The binding site on this YdhG-like domain-containing protein, from the Terrabacteria group, poses a mixed chemical problem. Aromatic and methionine side chains lie exposed on its strands and loops, bordered by lysines and arginines, so a partner must cover a greasy surface while accommodating positive charge around it. All structures and binding changes described here were computed, not measured.

Target sequence: MMAAPASVEEYLVALPERQRVALGMLRKTIKAAAPGVTEAISYGMPAFKLNGRFLVSYAAFRNHCSLFPASEAVREALGEELKPYFTGKGTIRFSADEPLPGALVKRIVQVRIEEIAARSRR

Starting binder, a 64-residue minibinder: DEEELMFFYNLAKALAKDNPEFRAELDSYLREIDRLRAAGASQEEVDKVVNKLMPVVFEVFDSQ

Backbone model:
């Protein structure tokens, strides 16, 4: 059993170059879209938290990368724009060679921020 | 975070529907978690088992 990485940087450095570049770009886009997020390794993969709450997480796999979660709110807000990447089970899949468009990532993050905010107001 | 855990638990359940071998392995981890909680184990001890389970979930996910 492999030890979990100690940091997001450690996770990314261990990846094949194409995945490392693609996830590095994703990481930058999420950080820009969500000022004030923190980063951690959660369940062995990079996760962003906002105000202590799960925002999104992402990982590289053998032949693709994934972004989590495609919550019901995310799926409803993005609709057809998300469909090419939605793989069911609340997951979003992309390849290192065809990264998610930055605008799509920003919208996903915006919806997740609103979900977290809505919970806080209850 | 309970939302994060619940999300990945639901993913694991969905993967198990189509994979009896993984279903058996998932059930084994869930029984261990149940055993720890019944014994009064700390959340930290439970989290160690959850963290062992998650790579297994992702290996199955990767195979899809």
């Amino acid at each position: 059993m492999m030890a979990a990485p100690a940091s997001v940087e450690e996770y990314l450095v261990a990846l094949p170059e194409r995945q490392r570049v693609a996830l590095g770009m994703l990481r930058k886009t999420i950080k820009a879209a969500a000022p004030g997020v923190t980063e951690a390794i959660s369940y062995g993969m990079p996760a962003f938290k906002l105000n202590g709450r799960f925002l999104v997480s992402y990982a590289a796999f053998r032949n693709h990368c994934s972004l989590f979660p495609a919550s019901e709110a995310v799926r409803e807000a993005l609709g057809e724009e998300l469909k090419p990447y939605f793989t069911g089970k609340g997951t979003i899949r992309f390849s290192a060679d065809e990264p998610l468009p930055g605008a799509l990532v920003k919208r996903i993050v915006q919806v997740r921020i609103e979900e977290i905010a809505a919970r806080s107001r209850r | 975070d309970e939302e994060e855990l619940m999300f990945f638990y639901n993913l694991a359940k969905a993967l198990a529907k189509d994979n009896p071998e993984f279903r058996a392995e998932l059930d084994s981890y869930l029984r261990e978690i149940d055993r720890l909680r019944a014994a009064g184990a700390s959340q930290e001890e439970v989290d160690k088992v959850v963290n062992k389970l998650m790579p297994v979930v992702f290996e199955v996910f990767d195979s899809q």

The binder met the site mainly through its first and third helices. Each variant was compared with the working design, the best so far, and changes were carried forward only where stated.

## E4Y+F7Y+F8L

In the binder's first helix, E4 bonded to target S42 and K49, F7 lay against target F68, P69 and G90, and F8 against target Y43, M45 and F68. Introducing E4Y+F7Y+F8L lowered predicted binding. Y4 covered more surface but lost the K49 salt bridge, Y7 shifted toward target F54 and S71, and L8 reached only Y43. Uncovering target F68 may have been costly, although no single change could be blamed.

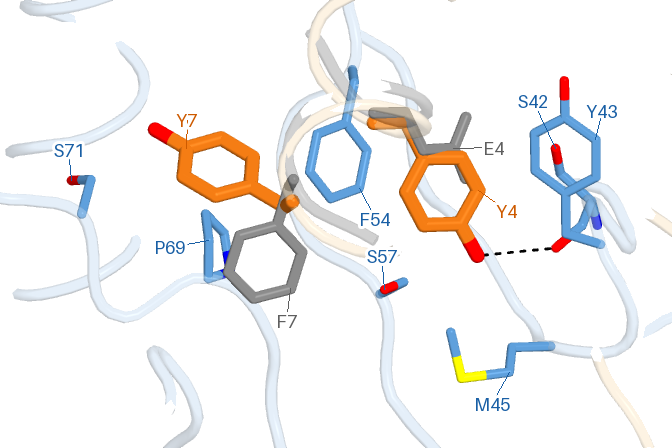
E4Y and F7Y near target S42, Y43, F54 and P69, with old side chains in gray, new ones in orange and target residues in blue. The close-ups each come from a single predicted structure, whose polar contacts are dashed; some don't hold up in repeat predictions, and the text doesn't count them.

## F61Y

Binder F61, in the third helix, contacted target F61, S66, F68 and T91. With F61Y installed, the binder was predicted to be superior, and it became the working design. Tyrosine kept those contacts, reached target H64 and formed hydrogen bonds with target S66, T91 and R93. Its hydroxyl probably suited the polar rim of this aromatic patch.

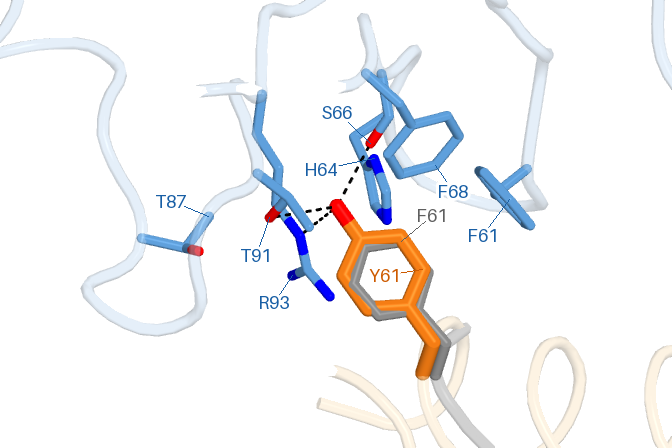
F61Y among target F61, H64, S66, F68, T91 and R93.

## M54I

Binder M54, in the third helix, rested on target Y43. Against the working design, M54I gave a poorer predicted binder. Isoleucine still met Y43, but binder F7 lost target G90 while gaining T91, and binder F8 lost target F68. The branched side chain may have disturbed the seating of the first helix.

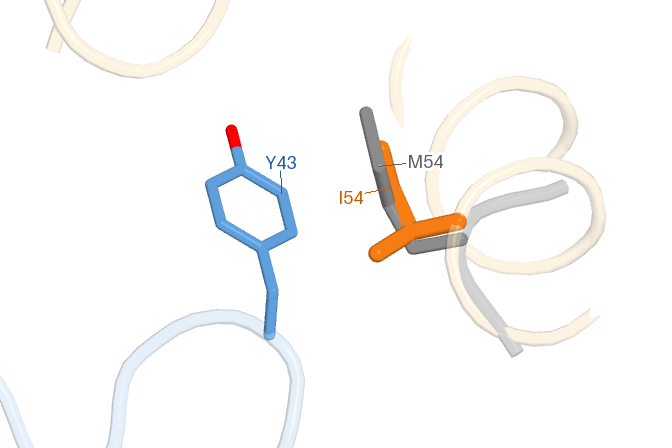
M54I beside target Y43.

## P55K

Binder P55, in the third helix, had no lasting contact with the target. When P55K was made, modelled recognition continued essentially unaltered, and the change was not kept. Lysine also found no partner, and the salt bridge from binder E59 to target R62 disappeared at no evident cost.

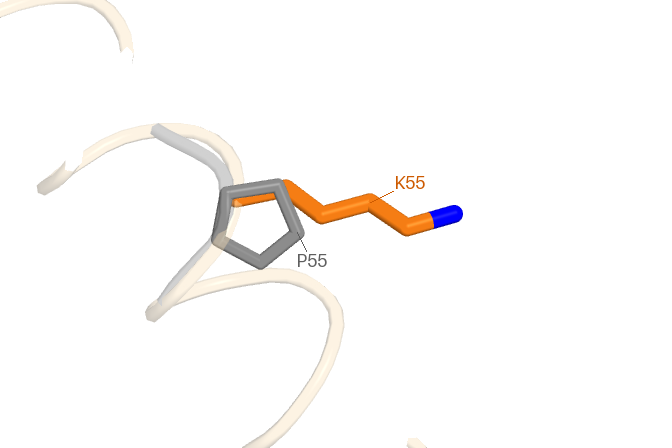
P55K, with no target residue close enough to be drawn.

## E4P+F7Y

Binder E4 hydrogen-bonded to target S42, while F7 sat on target F68, P69 and G90. The E4P+F7Y mutant looked like a step backward in the prediction. Proline lost the hydrogen bond. Y7 gained one to target R112 but again left F68 and G90, so either change could have been responsible.

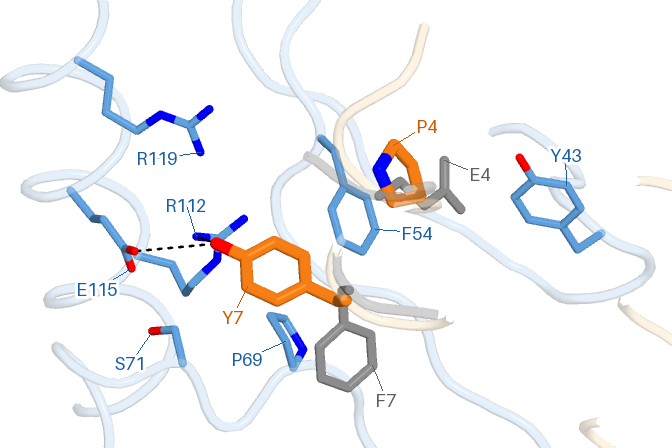
E4P and F7Y near target Y43, F54, P69 and R112.

## F7L

F7L alone replaced the binder ring that covered target F68, P69 and G90. Introducing it reduced predicted binding. Leucine, like tyrosine, kept P69 but exchanged F68 and G90 for target F54. This suggested that the spot required the shape of phenylalanine as well as its hydrophobicity.

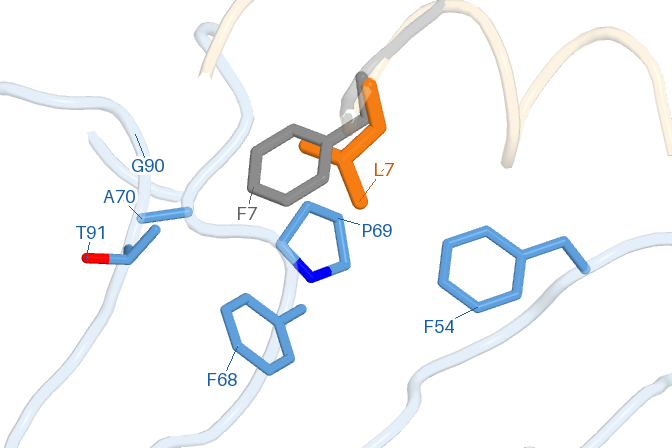
F7L near target F54, F68, P69 and G90.

## L5F+V56P+E59K

Binder L5 grazed target Y43, V56 had no regular partner, and E59 could pair with target R62. With L5F+V56P+E59K installed, the model indicated a superior binder, and all three changes were carried forward. F5 still only grazed Y43, and neither P56 nor K59 engaged the target steadily. Binder D47 gained packing and a hydrogen bond with Y43, while binder Y61 lost its bond to target T91. The benefit was probably indirect.

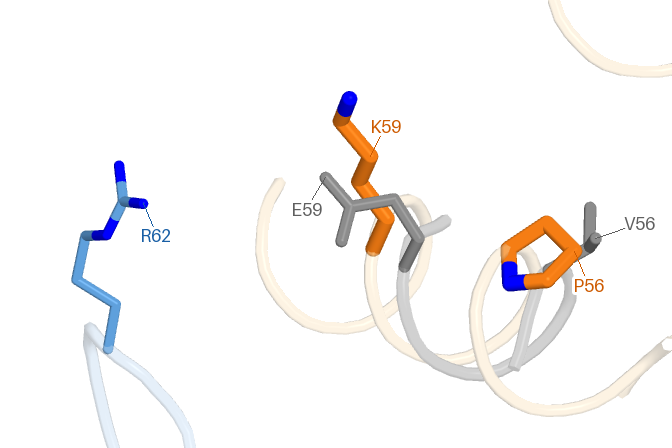
V56P and E59K, shown with target R62.

## D1R+F5I

The binder's N-terminal D1 contacted target R53 and F54 and bonded to the F54 backbone, while F5 brushed target Y43. D1R+F5I was predicted to leave a much poorer binder. R1 held no steady contact, I5 remained marginal, and the bonds from binder E4 to target K49 and binder D47 to Y43 were lost. Repulsion between arginine and this basic edge was a plausible cause, though it was not isolated.

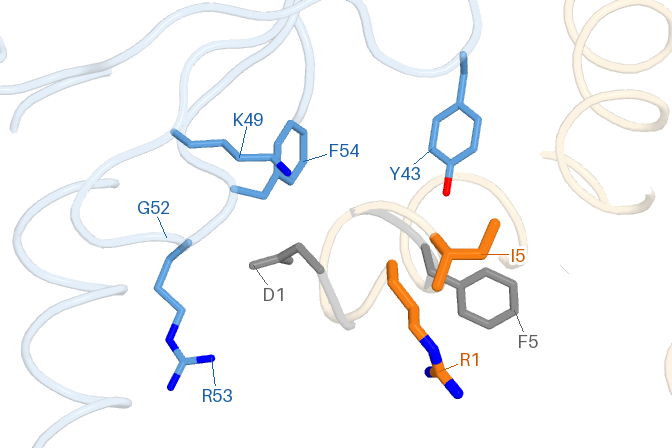
D1R and F5I near target Y43, K49, R53 and F54.

## F8L+Y61L

Binder F8 covered target Y43, M45 and F68, and Y61 spanned the patch from target F61 to R93. After F8L+Y61L, predicted recognition was about the same, and neither change was retained. L8 kept Y43 and M45, but L61 touched only target F61. New contacts from binder D18 to target K89 and binder F58 to target G44 may have compensated. The tyrosine's hydrogen bonds thus appeared dispensable in this combination.

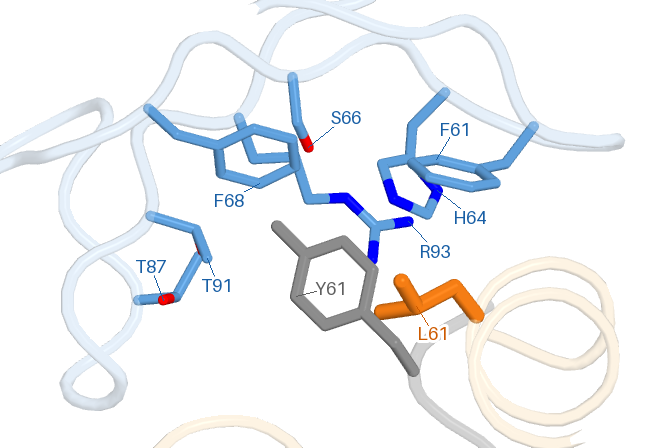
Y61L near target F61, H64, S66, F68, T91 and R93.

## F7D+L15W+Q64W

Binder F7 occupied the surface at target F68 and P69, L15 leaned on target K89, and the terminal Q64 skimmed target R93. The F7D+L15W+Q64W mutant looked like a large step backward in the model. No reliable binding arrangement emerged, so new contacts could not be assigned. Placing a carboxylate on a nonpolar surface was a likely penalty, but the tryptophans may also have contributed.

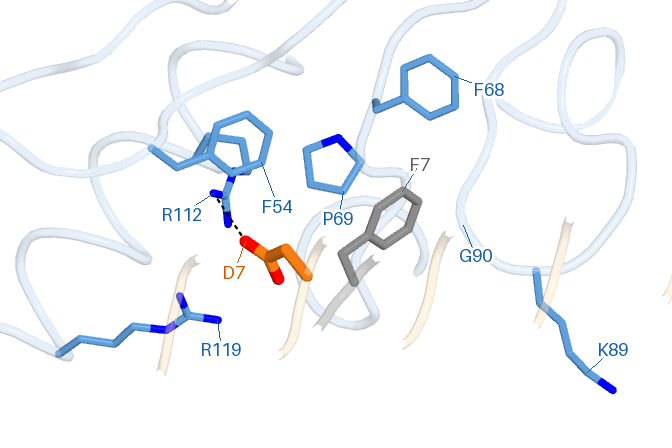
F7D near target F54, F68, P69 and G90.

## F5L

F5L restored the binder's original leucine where phenylalanine lightly touched target Y43. Introducing it lowered predicted binding. Leucine was equally peripheral, but binder D47 stopped packing on Y43 and binder D18 lost a salt bridge to target K89. The reversal suggested that F5 had contributed to the earlier gain, perhaps indirectly.

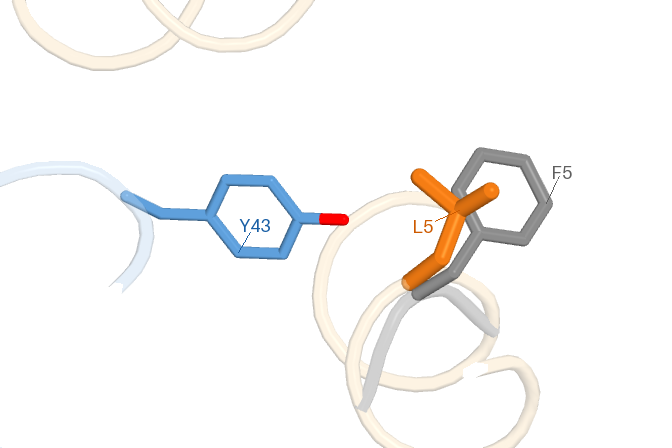
F5L beside target Y43.

## F8L+L11W+D47I

Binder F8 lay on target Y43, M45 and F68, L11 on target K89 and T91, and D47 hydrogen-bonded to Y43. With F8L+L11W+D47I installed, the binder was computed to be inferior. W11 reached F68, but L8 retained only Y43 and I47 could not supply the hydrogen bond. The added ring apparently did not offset those losses.

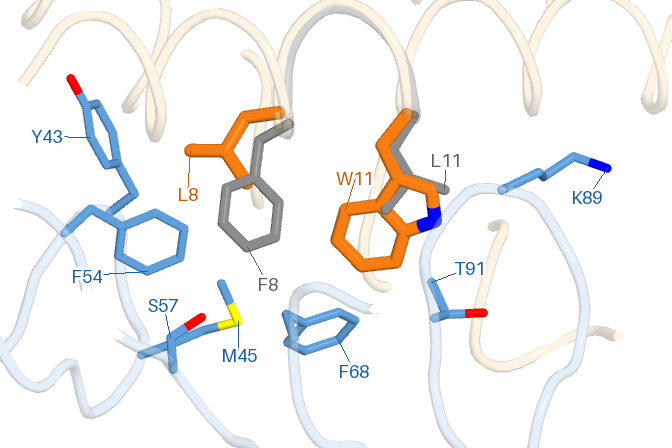
F8L and L11W near target Y43, M45, F68, K89 and T91.

## D1Q+F58W+D62Y

Binder D1 held the target F54 backbone, F58 contacted target M45 and F61, and D62 hydrogen-bonded to target R62 and N63. D1Q+F58W+D62Y left a far poorer predicted binder. W58 added contact with target F68, but Q1 merely brushed target K49 and G52, and Y62 made no hydrogen bonds. Losing polar attachments at both ends of the interface probably outweighed the extra packing.

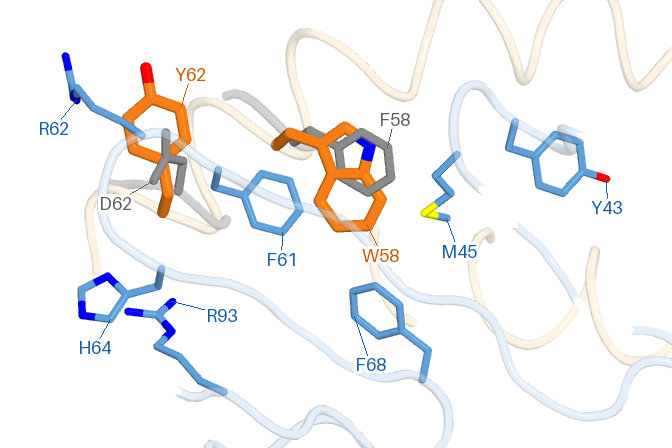
F58W and D62Y near target M45, F61, R62 and F68.

## L15I+D62Y

Binder L15 contacted target K89, and D62 bonded to the target's R62 and N63 loop. When L15I+D62Y was made, modelled recognition deteriorated sharply. I15 still met K89, whereas Y62 lost the loop bonds and touched only target F61. Two large losses sharing D62Y pointed to a poor fit for tyrosine here, although it was never tried alone.

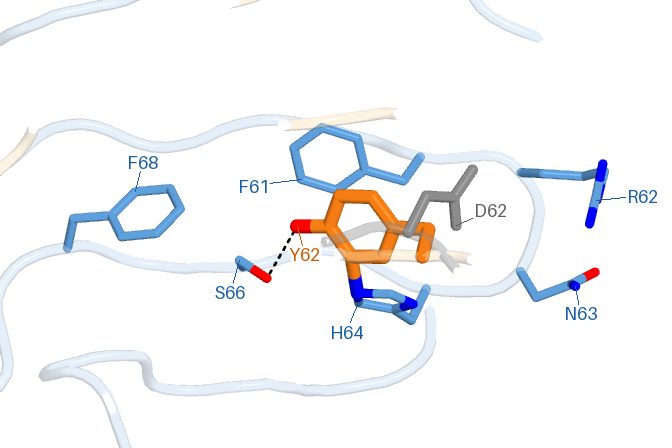
D62Y near target F61, R62 and N63.

## F8W+L11M+Y61L

Binder F8, L11 and Y61 together covered a stretch that included target Y43, M45, F61, F68, K89 and T91. The F8W+L11M+Y61L mutant looked like a setback in the prediction. W8 contacted only F68, L61 scarcely reached it, and M11 had no stable partner. Since Y61L had been tolerated beside F8L, the other changes or the combination probably unseated the binder.

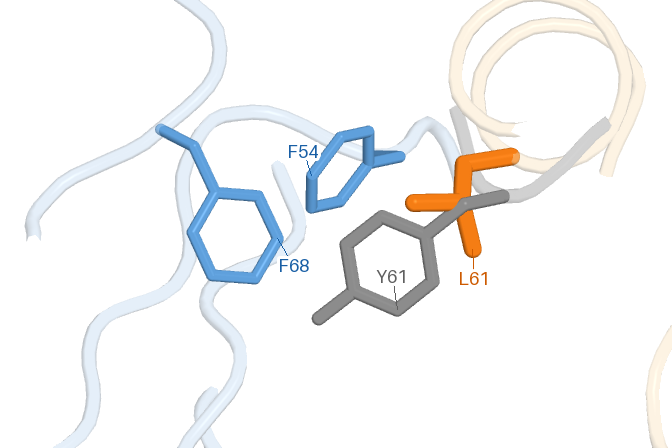
Y61L near target F54 and F68, with the earlier binder superimposed on the variant's pose.

## F5V

Binder F5 made only glancing contact with target Y43. Introducing F5V left predicted binding intact, and phenylalanine was retained. Valine was just as marginal, so a ring was not required. The contacts did not explain why valine was tolerated when leucine was not.

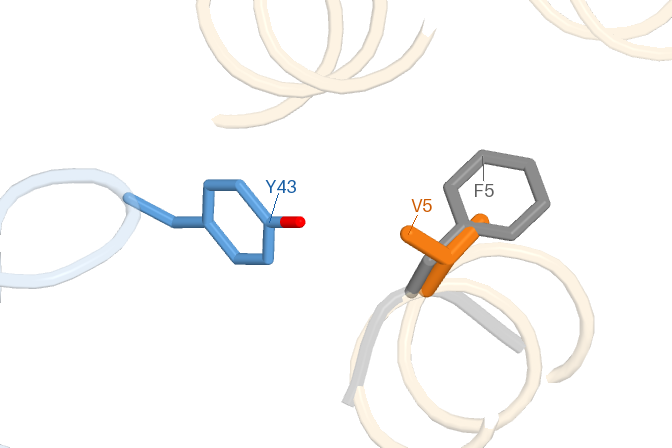
F5V beside target Y43.

## P55K+D62N

Binder P55 lay clear of the target, while D62 packed against target F61 and R62 and bonded to R62 and N63. With P55K+D62N installed, the predicted binder was superior, and both changes were kept. K55 remained unpartnered, and N62 preserved the packing and the R62 backbone bond but released N63. Binder Y61 exchanged its bond to target S66 for one to T91, and binder F58 reached target G44. The earlier neutrality of P55K made D62N the likelier contributor, although the background had since changed.

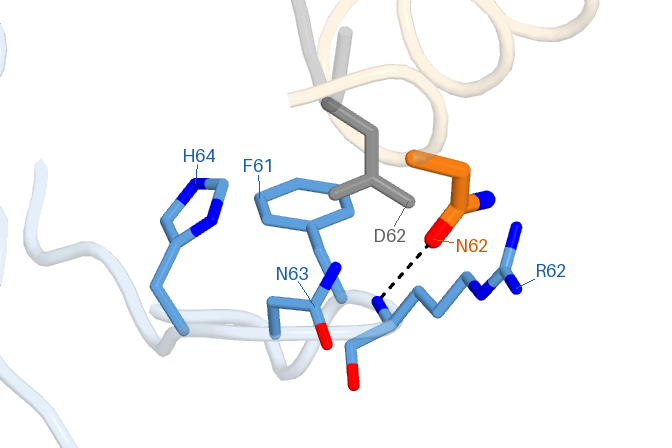
D62N near target F61, R62, N63 and H64.

## What the target favors

The best design combined L5F, P55K, V56P, E59K, F61Y and D62N. It was predicted to bind far better than the start, with a confidently modelled interface.

Final binder: DEEEFMFFYNLAKALAKDNPEFRAELDSYLREIDRLRAAGASQEEVDKVVNKLMKPVFKVYNSQ

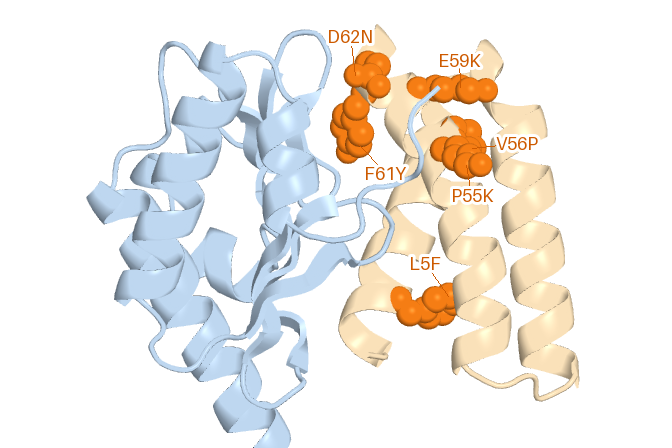
The final complex, with the target in pale blue, the binder in pale orange and side chains that differ from the start as orange spheres.

The predictions favored a hydrophobic center, with binder F7 on target F68, P69 and G90, and binder F8, M54 and F58 covering the region from target Y43 to M45. Tyrosine surpassed phenylalanine at binder position 61, where packing met polar neighbors, although leucine was tolerated in one combination. Binder position 62 appeared to need a compact polar side chain, asparagine or aspartate, with a hydrogen bond to the target R62 backbone.

At the rim, the favored designs kept acidic binder residues: D1 by target R53 and F54, E3 by target R112 and R119, E4 by target K49, D18 by target K89, and D47 on target Y43. Peripheral binder position 5 accepted phenylalanine or valine better than leucine.

The predictions argued against replacing binder F7 and against isoleucine at position 54. Less directly, because other changes accompanied them, they also disfavored replacing binder D1, placing tyrosine at position 62 and adding tryptophans to the interface.